# Tuning a nanobody against a Prunus HMA domain

The target was a Prunus protein containing an HMA (heavy-metal-associated) domain, and the sequence used may be just one domain of it. The binder was a nanobody.

Target sequence: MKQKITIEAQIQCDKCRSQAMKIAVAEDGVISVAFQGPNRDKMVITGDGVDAADMAKSLRKKLGYADLVSVEEITEKKA

Starting nanobody: QVQLVESGGGLVQAGGSLRLSCAASERTVDFLGMGWFRQAPGKEREFVAAIRQLFGDTDYADSVKGRFTISRDNNKNTISLQMNSLKPEDTAVYYCAATNLVRLTGDEEDYAHWGQGTQVTVSS

Predicted complex (target, then binder):
Amino acid sequence: MKQKITIEAQIQCDKCRSQAMKIAVAEDGVISVAFQGPNRDKMVITGDGVDAADMAKSLRKKLGYADLVSVEEITEKKA
Amino acid sequence: QVQLVESGGGLVQAGGSLRLSCAASERTVDFLGMGWFRQAPGKEREFVAAIRQLFGDTDYADSVKGRFTISRDNNKNTISLQMNSLKPEDTAVYYCAATNLVRLTGDEEDYAHWGQGTQVTVSS
């Protein structure tokens, strides 16, 4: 139900990063968005009932490259 | 590791103004939200102001509405708190905090990253 989604995307500028954030937060169920990795090109999203495949498609359409690396279930008791 | 560094604190007369700033150090990390909290001697830490970077929307504690303004530099990972019409009751250590949560929030538990604080003292 609750998920941790990792997407690698082609993010090479602050404008691209802001666009990626806007796309991610527009998906239903998104709780948090952060960037990780040495180049800050890994998006780590947590959410509840998020359509990770649709998110990756939306990011790919805007950014040219987006790869859904993983979707992990989170078993946390409190938000 | 992300570190937040506050600056701009000091001593000011009642009715005066101060501008606090908060910058991220060591790593450039984009946060979805940032905020200010404060803790007066002998009191619990309380919410002051928050901003969401993507949408620019803000929220304020009732005690500071109309006097304090939180803002962000769009080209920097920094925020500021303009504090006008300062009162002795505003005396506290002011903390900058950051969150990756999408929602605009005044709950300190929602903030994962914290600064060390800067002292603001308002004399009567």

The site spanned a helical face of the target, from Asp14 to Ala26, a neighbouring strand from Ile31 to Phe35, and the loop residues Val30 and Arg40. The nanobody met it with all three binding loops, CDR1, CDR2 and CDR3. Numbering runs sequentially along each chain, without an antibody scheme.

Nothing was measured: all structures and effects on binding were computed. Each candidate carried substitutions in the nanobody and was compared with the working design, initially the starting sequence.

## Arginine 27 to tyrosine, valine 102 to alanine

This pair ranked worse and was dropped. Arg27 in CDR1 had no steady contact, whereas Val102 in CDR3 lay against the target's Val30 and Ile31, sharing a backbone hydrogen bond with the latter. Alanine offers less hydrophobic surface, a plausible cost, though the candidate could not be placed reliably and either substitution might have been responsible.

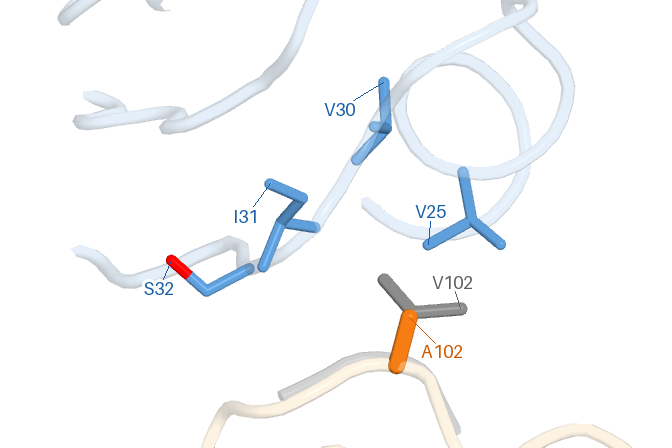
Valine 102 to alanine near target Val30 and Ile31, with the old side chain gray, the new one orange and target residues blue. Throughout, dashed lines are the polar contacts of just the one model drawn; a bond that most other predictions lack is treated as absent in the text.

## Aspartate 30 to tyrosine, leucine 54 to isoleucine

Together, these were predicted to destabilize the complex. Asp30 in CDR1 had formed salt bridges with the target's Arg17 and Arg40, which neutral tyrosine cannot do. Leu54 in CDR2 had rested along the target helix. With the new binding geometry uncertain, the lost charge was only a suspect.

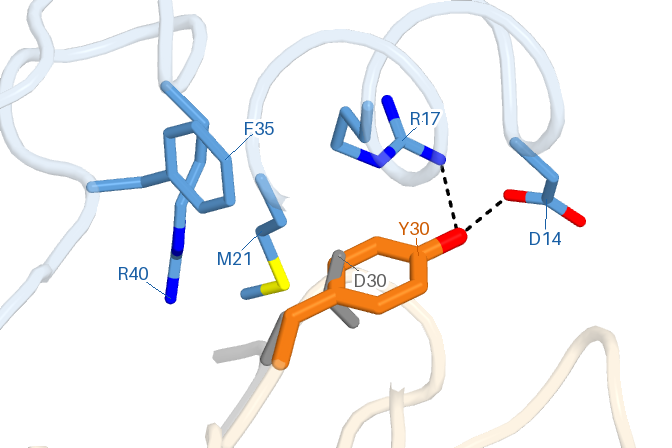
Aspartate 30 to tyrosine near target Arg17, Phe35 and Arg40.

## Aspartate 30 to serine, phenylalanine 55 to leucine

The candidate ranked far worse, and no dependable arrangement emerged. Serine removed the charge facing the target's arginines, while leucine replaced a CDR2 ring that had touched the target's Val25. Both could have mattered.

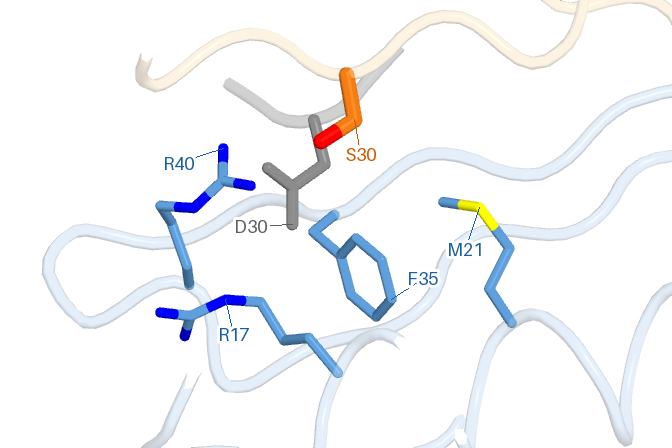
Aspartate 30 to serine near target Arg17, Phe35 and Arg40.

## Leucine 54 to methionine, leucine 101 to serine

A less stable complex was predicted for this combination. Leu54 had contacted the target's Ser18, Met21, Lys22 and Val25, while Leu101 in CDR3 only grazed its Ile31 and Ser32. Methionine added flexibility and serine removed hydrophobic bulk, but the structure was too uncertain to separate their effects.

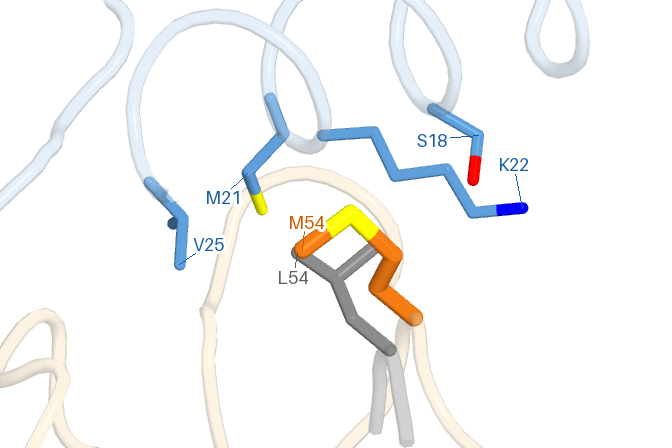
Leucine 54 to methionine near target Ser18, Met21, Lys22 and Val25.

## Leucine 32 to phenylalanine, leucine 54 to isoleucine

The ranking was essentially unchanged, so both leucines stayed. In CDR1, Phe32 kept the target's Met21 and Val25 but lost Val33, and Ile54 lost Val25. CDR3 contacts shifted too, gaining the target's Ser32 and losing Ala34. Isoleucine's tolerance here pointed toward Tyr30 as the problem in its earlier pairing.

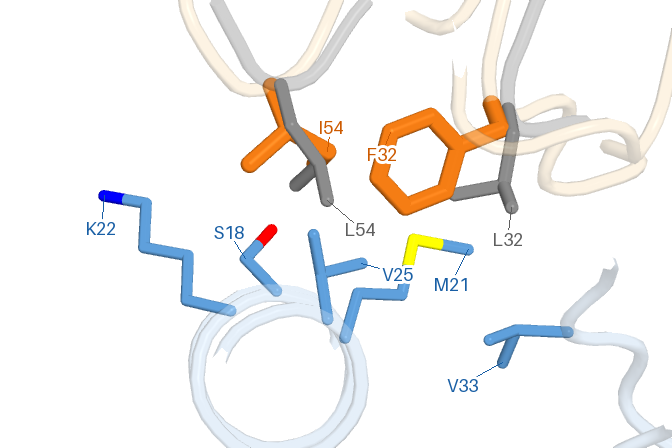
Leucine 54 to isoleucine and leucine 32 to phenylalanine near target Met21, Val25 and Val33.

## Threonine 28 to tyrosine

This substitution ranked about level and was not kept. The backbone of Thr28 in CDR1 had hydrogen-bonded to the target's Arg40, whereas tyrosine leaned against its Asp14. One contact may simply have offset the other.

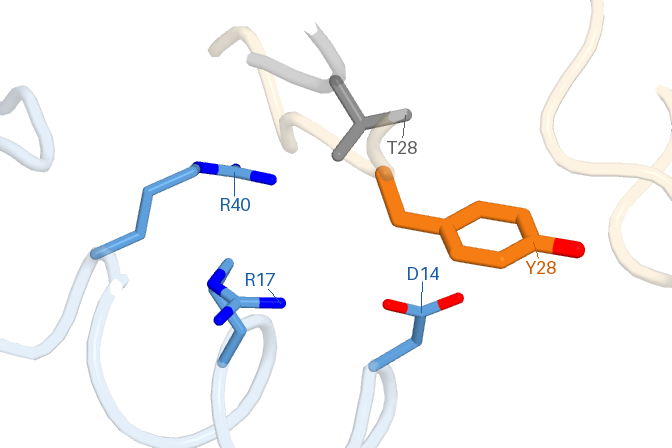
Threonine 28 to tyrosine near target Asp14, Arg17 and Arg40.

## Leucine 54 to tyrosine

Predicted stability hardly moved, and leucine remained. Tyrosine preserved contact with the target's Ser18, Met21 and Lys22 but gave up Val25. The position apparently had room for a ring without profiting from it.

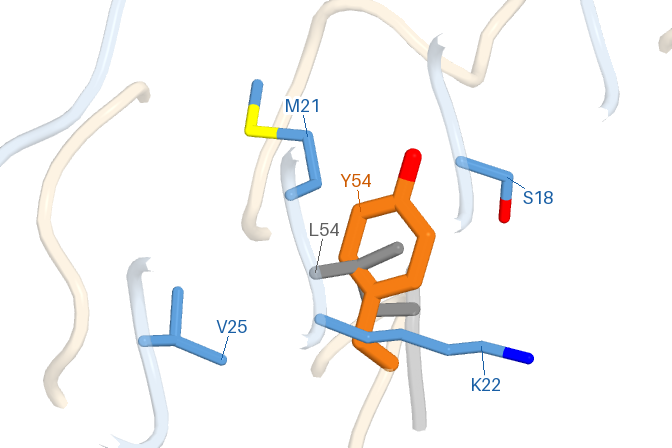
Leucine 54 to tyrosine near target Ser18, Met21, Lys22 and Val25.

## Leucine 54 to valine, valine 102 to glutamine

These substitutions were predicted to destabilize the complex severely, and its geometry was unresolved. Valine shortened the side chain facing the target helix. Glutamine brought a longer, polar group to a spot beside the target's Val30 and Ile31, plausibly a poor match, although the pair could not establish that.

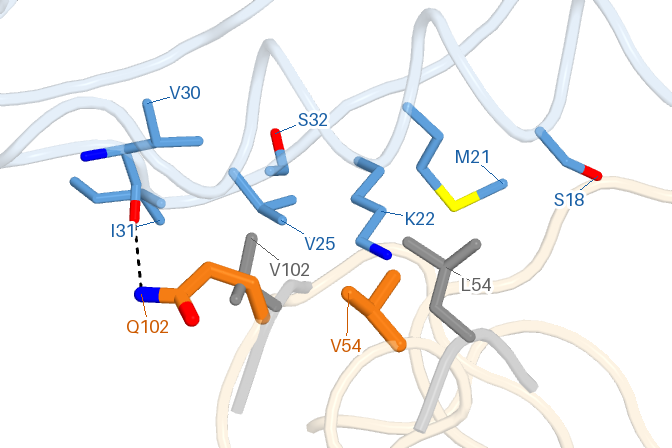
Valine 102 to glutamine and leucine 54 to valine near target Met21, Val25, Val30 and Ile31.

## Leucine 101 to isoleucine

The swap made no real difference to the ranking and was set aside. Both isomers merely brushed the target's Ile31 and Ser32, so moving the branch point probably changed little that the target could feel.

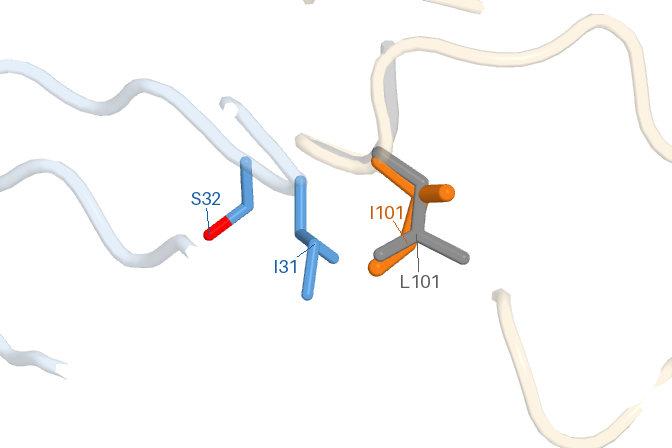
Leucine 101 to isoleucine near target Ile31 and Ser32.

## Arginine 27 to histidine, leucine 32 to proline

This candidate ranked better and became the working design. His27 made glancing contact with the target's Asp14 and Arg17, where arginine had made nothing steady. Pro32 retained the target's Met21 but relinquished Val25 and Val33, so the contacts did not readily explain the gain. Proline may have stiffened CDR1, or removing a positive charge near the target's Arg17 may have helped. Neither substitution was tested alone.

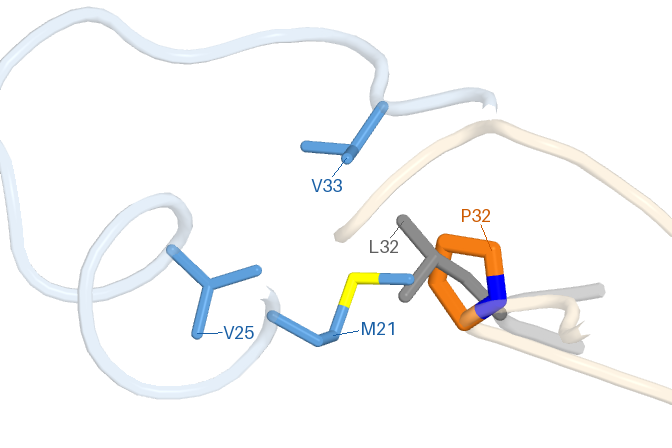
Leucine 32 to proline near target Met21, Val25 and Val33.

## Glycine 106 to serine, aspartate 110 to lysine

The pair ranked worse and was discarded. Neither CDR3 position touched the target steadily, before or after, yet the nanobody's Asp30 lost its salt bridge to the target's Arg17. Replacing a flexible glycine or reversing a charge may have disturbed the interface indirectly.

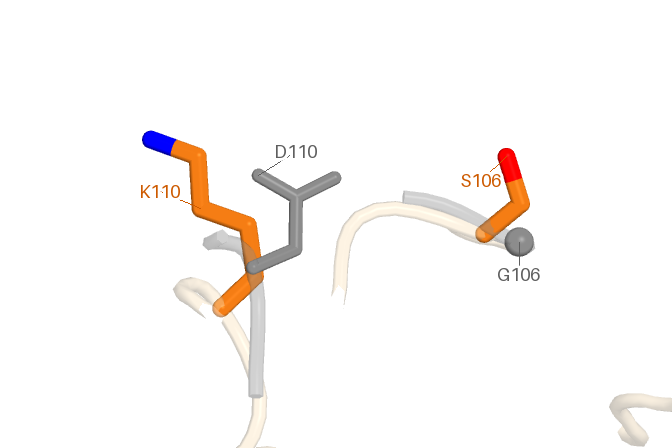
Glycine 106 to serine and aspartate 110 to lysine, with no target residue close enough to draw.

## Leucine 54 to valine

On its own, valine was predicted to stabilize the complex, and it joined the working design. By this stage Leu54 contacted only the target's Met21 and Lys22. Valine kept those and recovered Val25, perhaps because a compact side chain let the loop settle against the helix. This cast suspicion on Gln102 in the earlier pairing, although CDR1 had changed since.

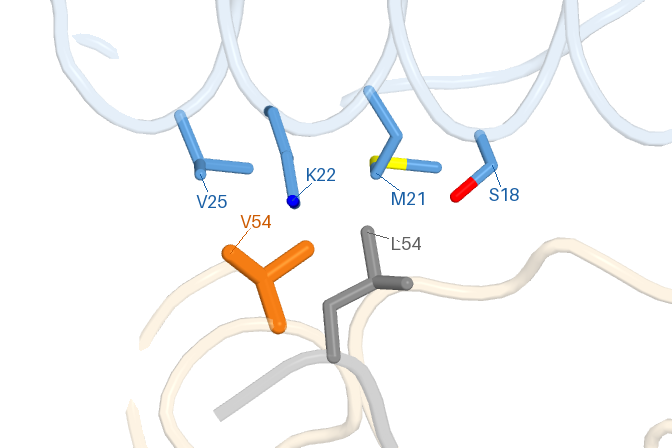
Leucine 54 to valine near target Met21, Lys22 and Val25.

## Valine 102 to leucine

This small enlargement ranked far worse. Val102 had by now nestled among the target's Val25, Val30, Ile31 and Ser32. Leucine kept the backbone hydrogen bond to Ile31 but lost Ser32, and the nanobody's Val54 lost the target's Lys22. Since both side chains are hydrophobic, shape was the likely issue: valine is shorter, and its branching near the backbone suits a strand-like conformation.

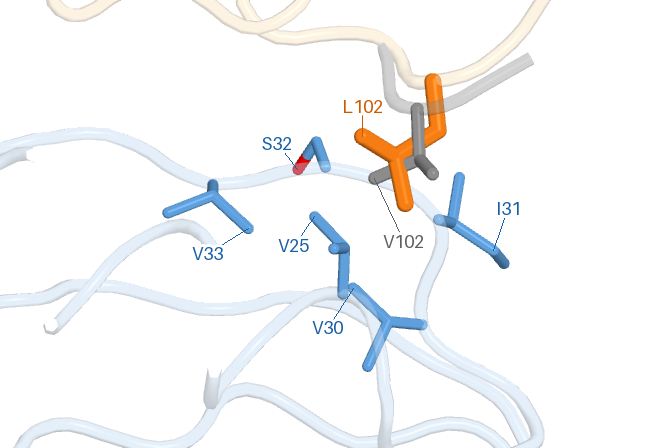
Valine 102 to leucine near target Val25, Val30, Ile31 and Ser32.

## Aspartate 30 to glutamate, phenylalanine 31 to leucine

A large loss of stability was predicted for this pair. Asp30 had formed a salt bridge with the target's Arg17 and touched its Phe35. The longer glutamate abandoned both and hydrogen-bonded to the target's Ser18. CDR1 position 31 only skimmed the target's Met21 either way. Keeping the charge was apparently not enough, though losing the Phe31 ring may also have hurt.

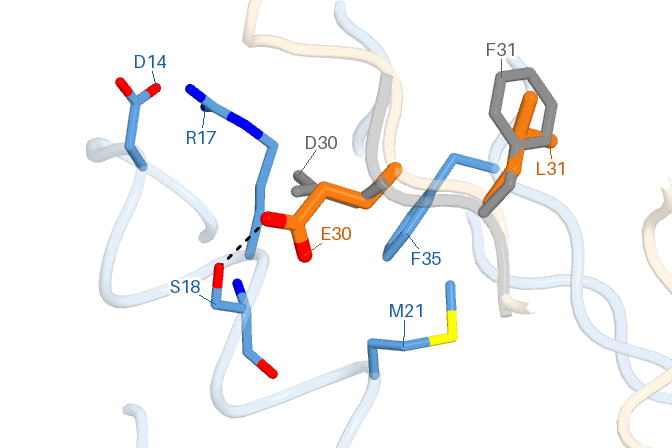
Aspartate 30 to glutamate and phenylalanine 31 to leucine near target Arg17, Ser18, Met21 and Phe35.

## Aspartate 30 to tryptophan

Tryptophan ranked far below the working design. It lay against the target's Met21 and Phe35, but the salt bridge to Arg17 was gone, and the nanobody's Val54 slipped off the target's Val25. A new salt bridge from the nanobody's Glu26 to the target's Arg40 did not compensate. This lone substitution suggested that a short acid suited the position better than hydrophobic bulk.

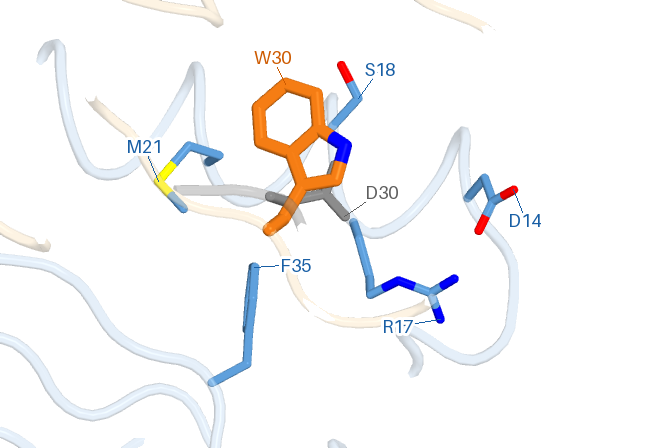
Aspartate 30 to tryptophan near target Arg17, Met21 and Phe35.

## Glutamine 53 to leucine, phenylalanine 55 to tyrosine

These CDR2 substitutions were predicted to stabilize the complex and were carried forward. Position 53 had no steady target contact with either residue, and Tyr55 touched the target's Val25 just as phenylalanine had. The contacts left the gain unexplained, and neither substitution could claim it alone.

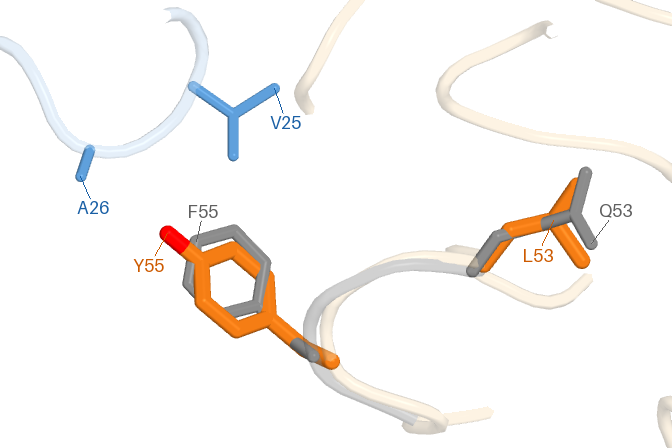
Phenylalanine 55 to tyrosine and glutamine 53 to leucine near target Val25 and Ala26.

## Proline 32 to methionine, valine 102 to phenylalanine

The combination ranked far worse, with no trustworthy placement on the target. Methionine removed proline's backbone constraint beside the target's Met21, and phenylalanine put a large ring where valine had fitted against the target's Val30 and Ile31. Crowding would agree with the leucine result at position 102, but methionine may have contributed.

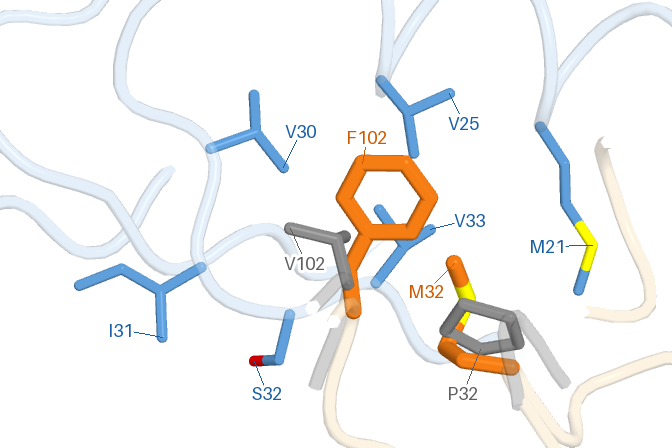
Valine 102 to phenylalanine and proline 32 to methionine near target Met21, Val25, Val30 and Ile31.

## The final design

The best design carried His27, Pro32, Leu53, Val54 and Tyr55. It ranked far better than the starting nanobody, and its interface was predicted with confidence.

Final sequence: QVQLVESGGGLVQAGGSLRLSCAASEHTVDFPGMGWFRQAPGKEREFVAAIRLVYGDTDYADSVKGRFTISRDNNKNTISLQMNSLKPEDTAVYYCAATNLVRLTGDEEDYAHWGQGTQVTVSS

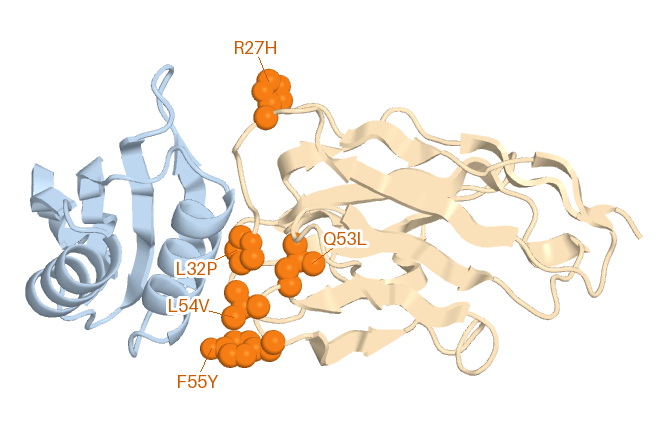
The final complex, with the target pale blue, the binder pale orange and side chains that differ from the start as orange spheres.

## What this target wants from a binder

Along the target's strand, the predictions favored backbone pairing, from binder Asn100 to target Val33 and from binder Val102 to target Ile31. Position 102 appeared to need a compact, branched hydrophobic side chain. Every candidate replacing that valine ranked worse, although only leucine was tested alone.

Beside the target's Arg17 and Phe35, they favored a short acid, the binder's Asp30, with Thr28 also touching the target's Arg17 and Arg40. Candidates that made position 30 neutral, aromatic or longer all fell behind.

On the helix, the target's Met21, Lys22 and Val25 offered nonpolar surface to the binder's Pro32, Val54 and Tyr55. Position 54 tolerated larger residues, but valine was preferred. Pro32 with His27, and Tyr55 with Leu53, were supported only as pairs.

The predictions argued against disturbing Asp30 or Val102, adding bulk merely to touch more of the target, and assuming that CDR3 residues outside the interface were free to change.